Mutations in a minibinder designed against methylmalonyl-CoA epimerase

The target was methylmalonyl-CoA epimerase from a Chloroflexota bacterium.

Target sequence: MKIERIDHVAIRVKNMREACKFFSEVFGLEFTEIGENKEMDVRSSINALGIEVVEPLTPGGVTAKSIESGGEGLALLSLKVANIDEAAAEMRARGIKEVGKMERAGVKVRIYHPKDTYGVMIELIEYKDKHPLLAAFAQPG

Starting binder sequence: EKKISLNMTAKEFKKFMKRLLKEFEKKLKDPKSPKTAKGKDSLDFFDILLYLYFRISAADENERVHVEFYAD

The predicted pose of the binder on its target:
């Protein structure tokens, strides 16, 4: 299969304010307004290169426990493909097990467990015109 | 391992996820839960759900979504 690009990455961080400051000061990358997701117990923000940071909302929640267990760092690598059904068929033919799938109008993803992908959760993503993640961060609330 | 397949509105999926995450957090904090329920496999399962949710979070609440994942 052909990977068109790295679409985005997600990094789990202990302190979003400090992480965003680091990327701004060291690399000149500015992050969007912080999005709070109470359903998933996280805060998140992304920059124009598709580097997303994810911070736990609560100290005892699942995301906080993930950081305690495995540290801060790369949680997701998302790779854009032209045709997700063809890409997923090739993954299946190679014996790489799909553990998650989502389809909605204009956006399709397949998710692969980090145990099978060198410790980083792989997402394959197909979308047509509009970037589903960056467009979401451009809108308030 | 069991395959879960959902076809619903984005609003219904967010409600389902809210309930599921509440049960995960309950098990994670319960001292009687087995060590495996608090381990890396359970946290990785949460991450699968988290990123599926992120792809739906911007959808209109009445938009239909198809979601599949595996649970133990």
């Amino acid at each position: 299969m052909k990977i068109e690009r790295i679409d985005h990455v997600a990094i789990r961080v202990k302190n979003m304010r400090e992480a965003c400051k680091f990327f701004s000061e060291v690399f000149g990358l500015e992050f969007t307004e912080i999005g709070e997701n109470k359903e998933m117990d996280v805060r998140s923000s992304i920059n124009a290169l598709g580097i997303e940071v994810v911070e736990p909302l609560t100290p005892g929640g699942v995301t906080a426990k993930s950081i305690e267990s495995g540290g801060e760092g790369l949680a997701l690598l998302s790779l854009k493909v032209a045709n997700i059904d063809e890409a997923a068929a090739e993954m299946r033919a190679r014996g790489i097990k799909e553990v998650g799938k989502m389809e909605r109008a204009g956006v399709k993803v397949r998710i692969y467990h980090p145990k099978d992908t060198y410790g980083v959760m792989i997402e394959l993503i197909e979308y047509k015109d509009k970037h589903p993640l960056l467009a979401a961060f451009a809108q308030p609330g | 391992e069991k395959k879960i397949s959902l076809n619903m509105t984005a609003k219904e999926f967010k409600k389902f996820m809210k309930r599921l995450l509440k049960e995960f957090e309950k098990k994670l904090k319960d001292p009687k839960s087995p060590k495996t329920a608090k381990g890396k496999d359970s946290l990785d399962f949460f991450d699968i759900l988290l990123y599926l949710y992120f792809r739906i979070s911007a959808a209109d609440e009445n938009e239909r979504v198809h979601v599949e994942f595996y649970a133990d």

All structures and binding outcomes below were predicted by computation, and none was measured.

The first variant, Leu21Lys + Glu25Arg, scored far below the starting binder, which served as the template. In the binder's first helix, Leu21 had rested on target Glu39 and Met40, and Glu25 lay near target Asp41. Positive charges might have suited this acidic patch, but no reliable complex was modelled, and neither mutation could be blamed individually.

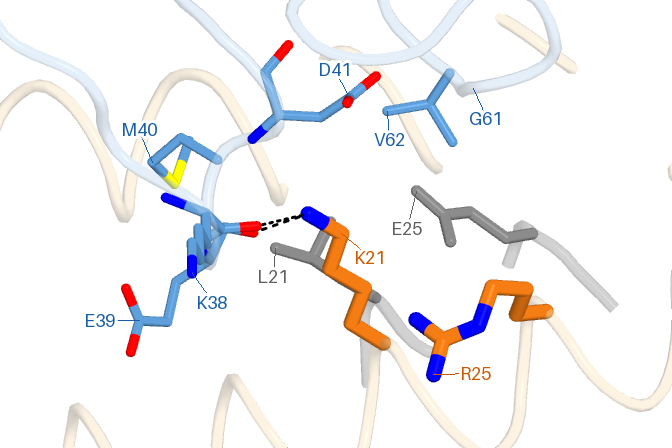
Leu21Lys + Glu25Arg near target Glu39, Met40 and Asp41, with old side chains in gray, new ones in orange and target residues in blue. Dashes in these pictures mark polar contacts in a single prediction; the text goes by what most predictions agree on, which may be fewer bonds.

Asp47Glu, in the second helix, came out level with the template and was not kept. The longer side chain preserved the salt bridge to target Arg12, while trading contact with target Met121 for contact with Val62 and a hydrogen bond to Ser66. Either acid apparently served Arg12.

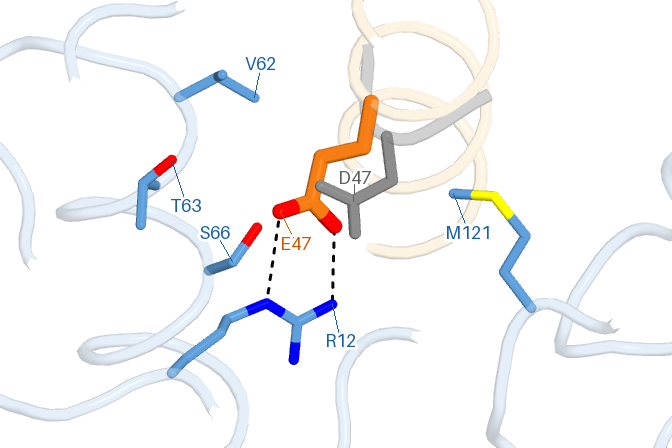
Asp47Glu with target Arg12, Val62, Ser66 and Met121.

Phe69Ile was predicted to bind worse. Both side chains, on the binder's second strand, only grazed target Val99 and Gly100, so direct contacts did not explain the result. Binder Leu52 lost contact with target Gly100 and Lys101, perhaps indicating an indirect effect.

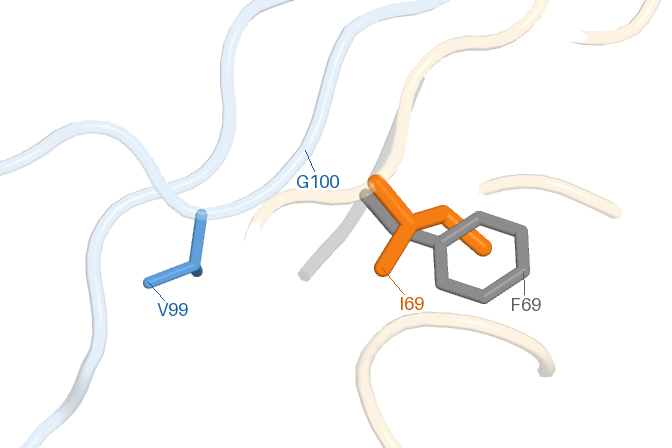
Phe69Ile beside target Val99 and Gly100.

Glu25Tyr was inferior by the score. It removed the like-charge pairing with target Asp41 and placed a ring against target Gly61 and Val62. However, binder Met17, Leu21 and Phe46 all lost contact with target Met40, which may have outweighed those gains.

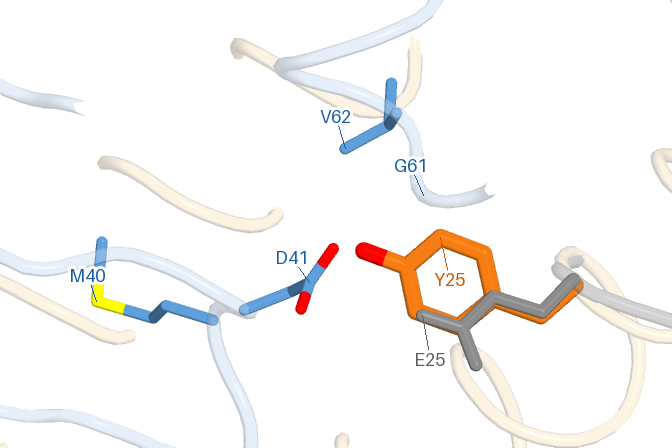
Glu25Tyr among target Met40, Asp41, Gly61 and Val62.

Leu43Arg + Glu63Asp came out far behind in the prediction, with no dependable binding geometry. Binder Leu43, in the second helix, had lain against target Lys65, which could repel an arginine. The binder's loop residue Glu63 had formed a salt bridge with target Arg104 and a hydrogen bond to the Ala105 backbone, both possibly beyond an aspartate's reach.

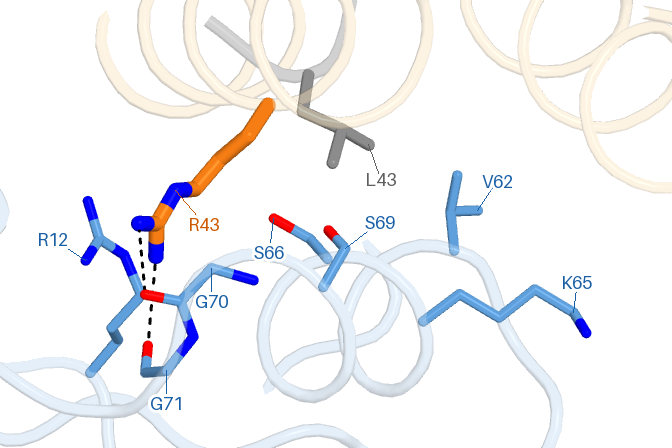
Leu43Arg near target Val62, Lys65 and Ser66.

Tyr53Phe scored above the template and replaced it. In the second helix, the tyrosine had contacted target Asn37, Glu39 and Met40, and the phenylalanine retained the last two. The hydroxyl had made no hydrogen bond to the target, so removing it may have spared the cost of shielding a polar group from water. The binder's loop residue Pro34 also gained contact with target Lys65.

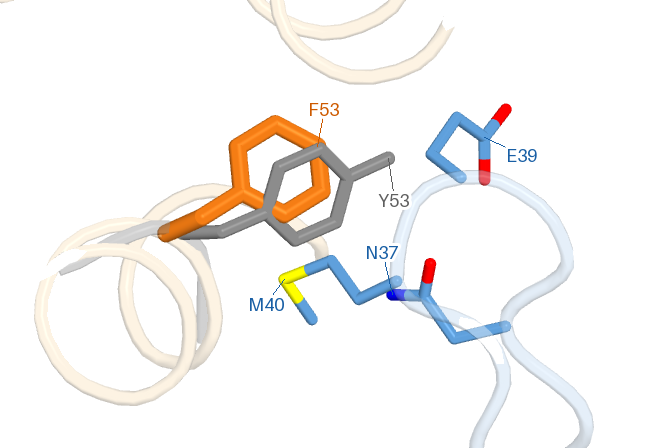
Tyr53Phe with target Asn37, Glu39 and Met40.

Leu21Asn + Ala58Thr was expected to hurt binding relative to the new template. Binder Leu21, which now lay on target Asp41 and Val62, gave way to an asparagine that touched target Met40 and hydrogen-bonded to the Glu39 backbone. Binder Ala58, in the second helix, had no stable target contact, and threonine only brushed target Arg104 and Pro132. This pair alone could not show which mutation was responsible.

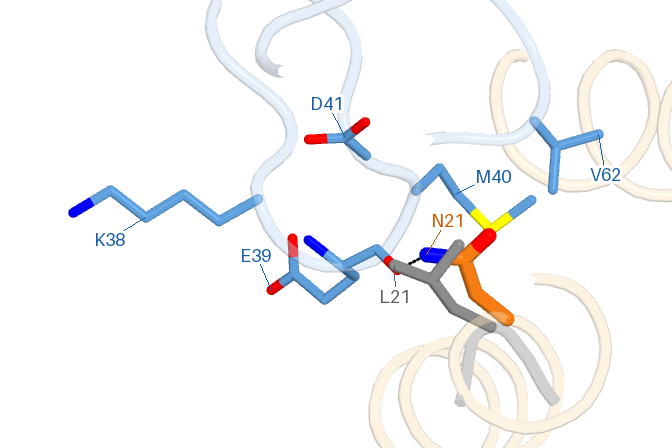
Leu21Asn near target Glu39, Met40, Asp41 and Val62.

With Asp44Tyr, the binder was predicted to bind worse. This second-helix position moved its contact from target His113 to Pro114. Aromatic rings often stack well on proline, but here that apparently did not compensate for losing a small acid beside the histidine.

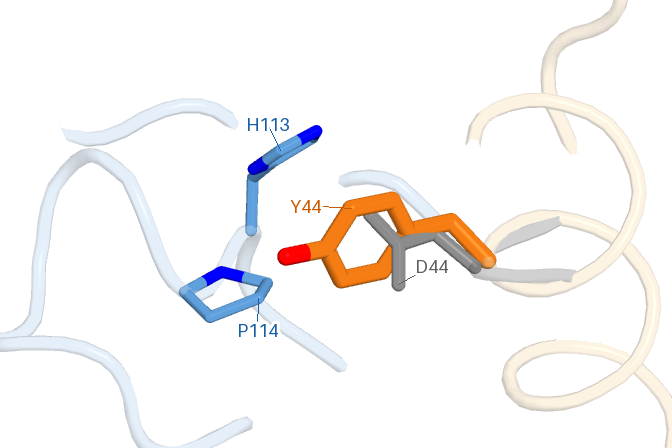
Asp44Tyr beside target His113 and Pro114.

Pro34Leu + Asp41Asn scored below the template. Binder Pro34 had sat against Lys65, Glu68 and Ser69 of a target helix, with a backbone hydrogen bond to Ser69, whereas leucine lost both interactions with Ser69. Binder position 41 made no consistent target contact in either form. A loop loosened by losing proline was a plausible but unproven cause.

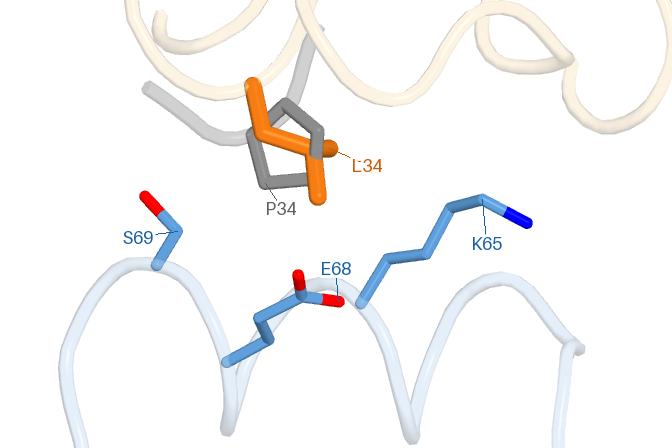
Pro34Leu against target Lys65, Glu68 and Ser69.

Leu21Ser + Leu50Gln was far inferior by the score. Binder Ser21 scarcely reached target Glu39 and Val62. In the second helix, Leu50 had covered target Met40 and Val42, while glutamine kept only Met40, adding a hydrogen bond to its backbone. That bond was probably a poor exchange for two nonpolar side chains, although their separate contributions were unknown.

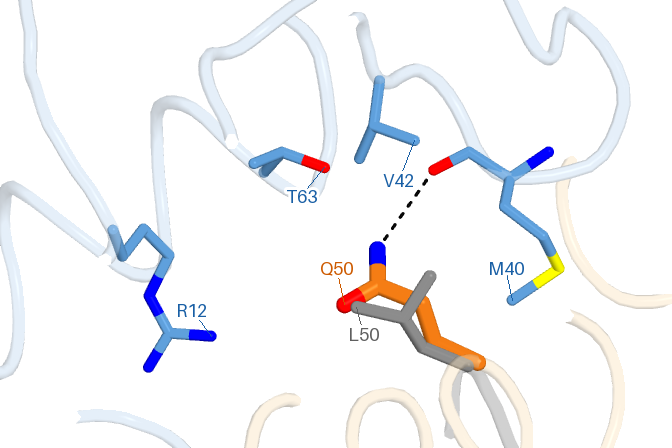
Leu50Gln near target Met40 and Val42.

Leu43Pro + Glu63Asp scored far below the template, and the binder could not be placed with confidence. Binder Leu43 had by now been nestled against target Val62, Lys65 and Ser66. Proline could have removed that packing and distorted the helix, but the shortened acid at binder position 63 again confounded the result.

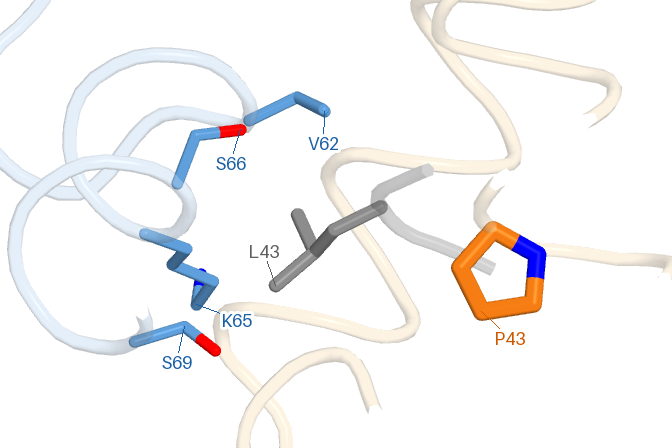
Leu43Pro, laid onto the earlier design's pose, with target Val62, Lys65 and Ser66.

For Leu43Glu + Ile48Trp, the prediction was much worse binding. Binder Glu43 held no lasting contact with the target. Ile48, in the second helix, had fitted against target Val99, Ile111 and Met121, whereas tryptophan lay on Arg12, Ala75 and Met121. The whole binder shifted, consistent with an oversized ring, the loss of the leucine anchor, or both.

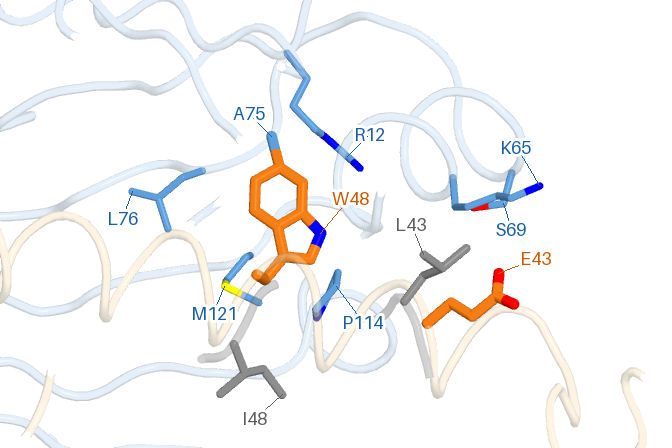
Ile48Trp + Leu43Glu with target Arg12, Lys65, Ala75 and Met121.

Phe46Tyr + Glu68Pro fell far behind in the prediction and yielded no credible complex. Binder Phe46, in the second helix, had contacted target Met40 and Val62, a nonpolar setting for an added hydroxyl. Binder Glu68 had paired its backbone with target Lys101. Proline lacks an amide hydrogen and may have broken this strand pairing, though neither mutation was tested alone.

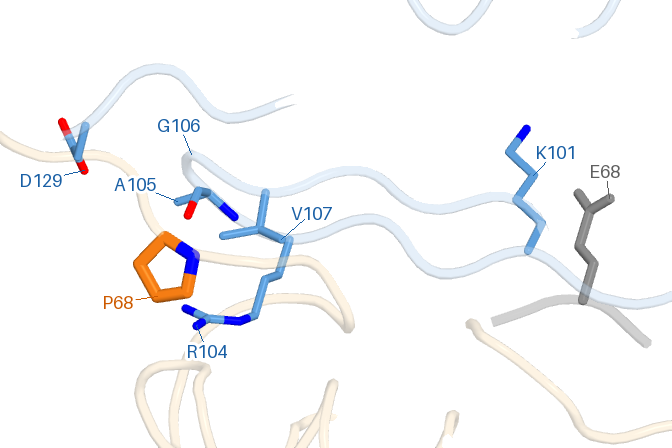
Glu68Pro, laid onto the earlier design's pose, with target residues including Lys101 and Arg104.

Ala58Thr on its own was predicted to bind worse. Threonine only skimmed target Arg104, and binder Met17, Leu21 and Pro34 each lost a target contact. Its branched side chain suits helices less well than alanine, a possible cause. This mutation could therefore have accounted for the earlier decline with Leu21Asn.

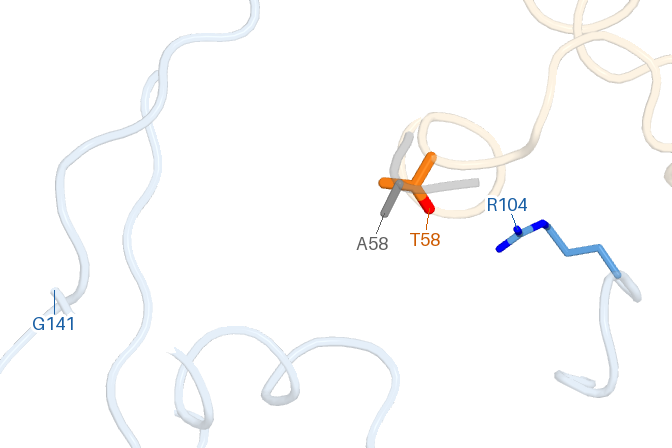
Ala58Thr near target Arg104 and Gly141.

Leu21Arg scored about the same as the template and was not adopted. Arginine gave up target Val62 but lay along Glu39, Met40 and Asp41, hydrogen-bonding to the backbone of Lys38 and Glu39. These gains seemed only to balance the losses, which included the contact between binder Lys14 and target Glu39.

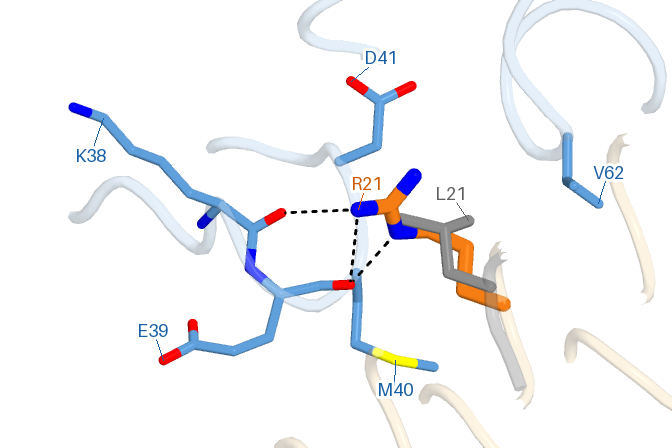
Leu21Arg with target Lys38, Glu39, Met40, Asp41 and Val62.

Leu43Phe was expected to hurt severely, and no trustworthy pose emerged. Unlike the earlier substitutions at this binder position, it was made alone and preserved a sizeable nonpolar side chain. The site formed by target Val62, Lys65 and Ser66 thus appeared to select for leucine's shape as well as its hydrophobicity.

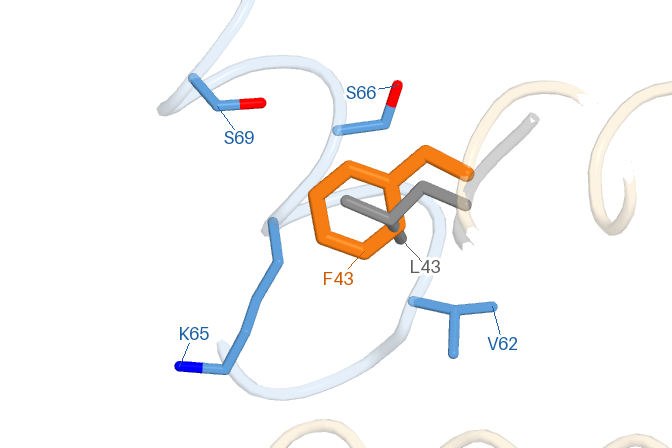
Leu43Phe beside target Val62, Lys65, Ser66 and Ser69.

Ile56Tyr + Phe69Val came out far behind. In the second helix, Ile56 had touched only target Met102, while tyrosine also reached Val107, Val109, Glu123, Ile125 and Pro132 and hydrogen-bonded to Glu123. Binder position 69 remained marginal to the interface. The richer contacts did not explain the decline, although this was the second unfavorable variant to replace Phe69.

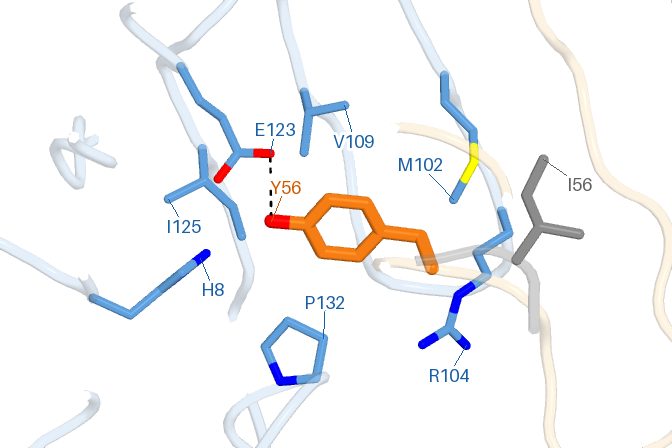
Ile56Tyr among target Met102, Val109, Glu123, Ile125 and Pro132.

Pro34Phe + Asp47Ser was inferior by the score. Binder Phe34 held on to target Lys65 but lost Glu68 and Ser69. Binder Ser47, short and uncharged, gave up the salt bridge to target Arg12 that both aspartate and glutamate had made. Either loss could have contributed.

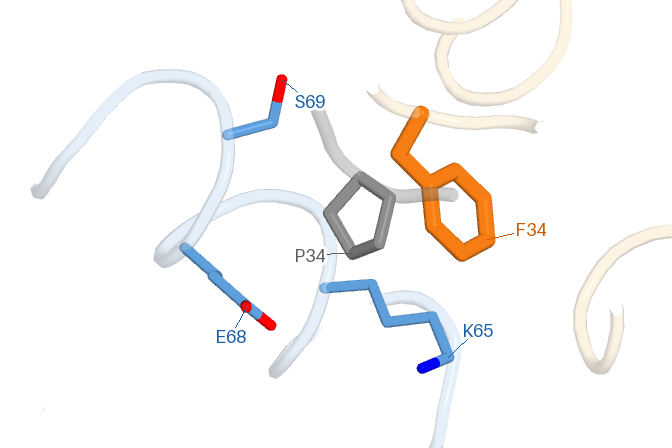
Pro34Phe near target Lys65, Glu68 and Ser69.

Leu21Arg + Arg55Leu came out ahead in the prediction and became the template. Binder Arg21 repeated its earlier contacts. In the second helix, Arg55 had touched target Met102 and hydrogen-bonded to His8. Leucine lost that bond but packed against target Met102, Val109, Ile125, Pro132 and Leu133, keeping the backbone hydrogen bond to Arg104. Because Leu21Arg alone had been neutral, the gain most likely came from placing leucine in this nonpolar pocket, though cooperation between the mutations was not excluded.

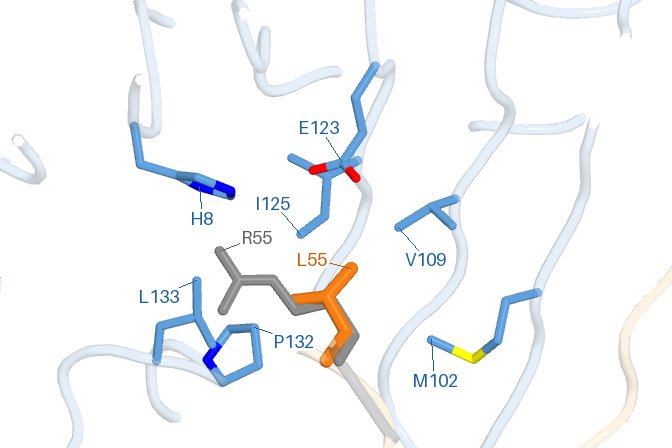
Arg55Leu with target His8, Met102, Val109, Ile125, Pro132 and Leu133.

The best design overall carried Leu21Arg + Tyr53Phe + Arg55Leu. It had a confidently modelled interface and was predicted to bind far better than the starting binder.

Final binder sequence: EKKISLNMTAKEFKKFMKRLRKEFEKKLKDPKSPKTAKGKDSLDFFDILLYLFFLISAADENERVHVEFYAD

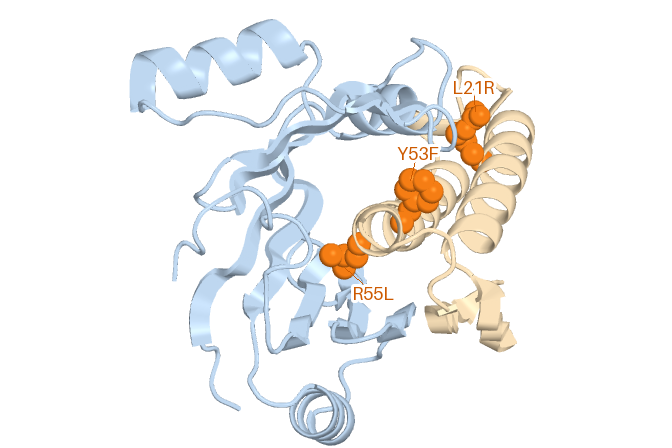
The final complex, with the target in pale blue, the binder in pale orange and side chains that differ from the start as orange spheres.

Overall, the predictions favored a binder whose second helix presented well-fitted nonpolar side chains. These included leucine at 43 against target Val62, Lys65 and Ser66, phenylalanine at 53 beside target Met40, and leucine at 55 in the pocket around target Met102, Val109 and Ile125. Binder Phe46, Ile48 and Leu50 extended this face, although they were changed only in paired mutations, and the unvaried Tyr51, Leu52 and Phe54 completed it.

Around that core, the favored designs kept an acid at binder position 47 for target Arg12, Asp44 beside target His113, Glu63 for target Arg104, and Pro34 against the target helix. Binder His66, Glu68 and Tyr70 paired their backbones with target Glu103, Lys101 and Val99, and binder position 21 accepted leucine or arginine. The predictions argued against aromatic replacements at binder positions 25, 43 and 44, threonine at 58 and smaller branched residues at 69. Less directly, they disfavored polar substitutions in the nonpolar face and proline in the pairing strand. Extra contacts alone were a poor guide, and the predicted gains came with the removal of polar groups next to nonpolar target surface.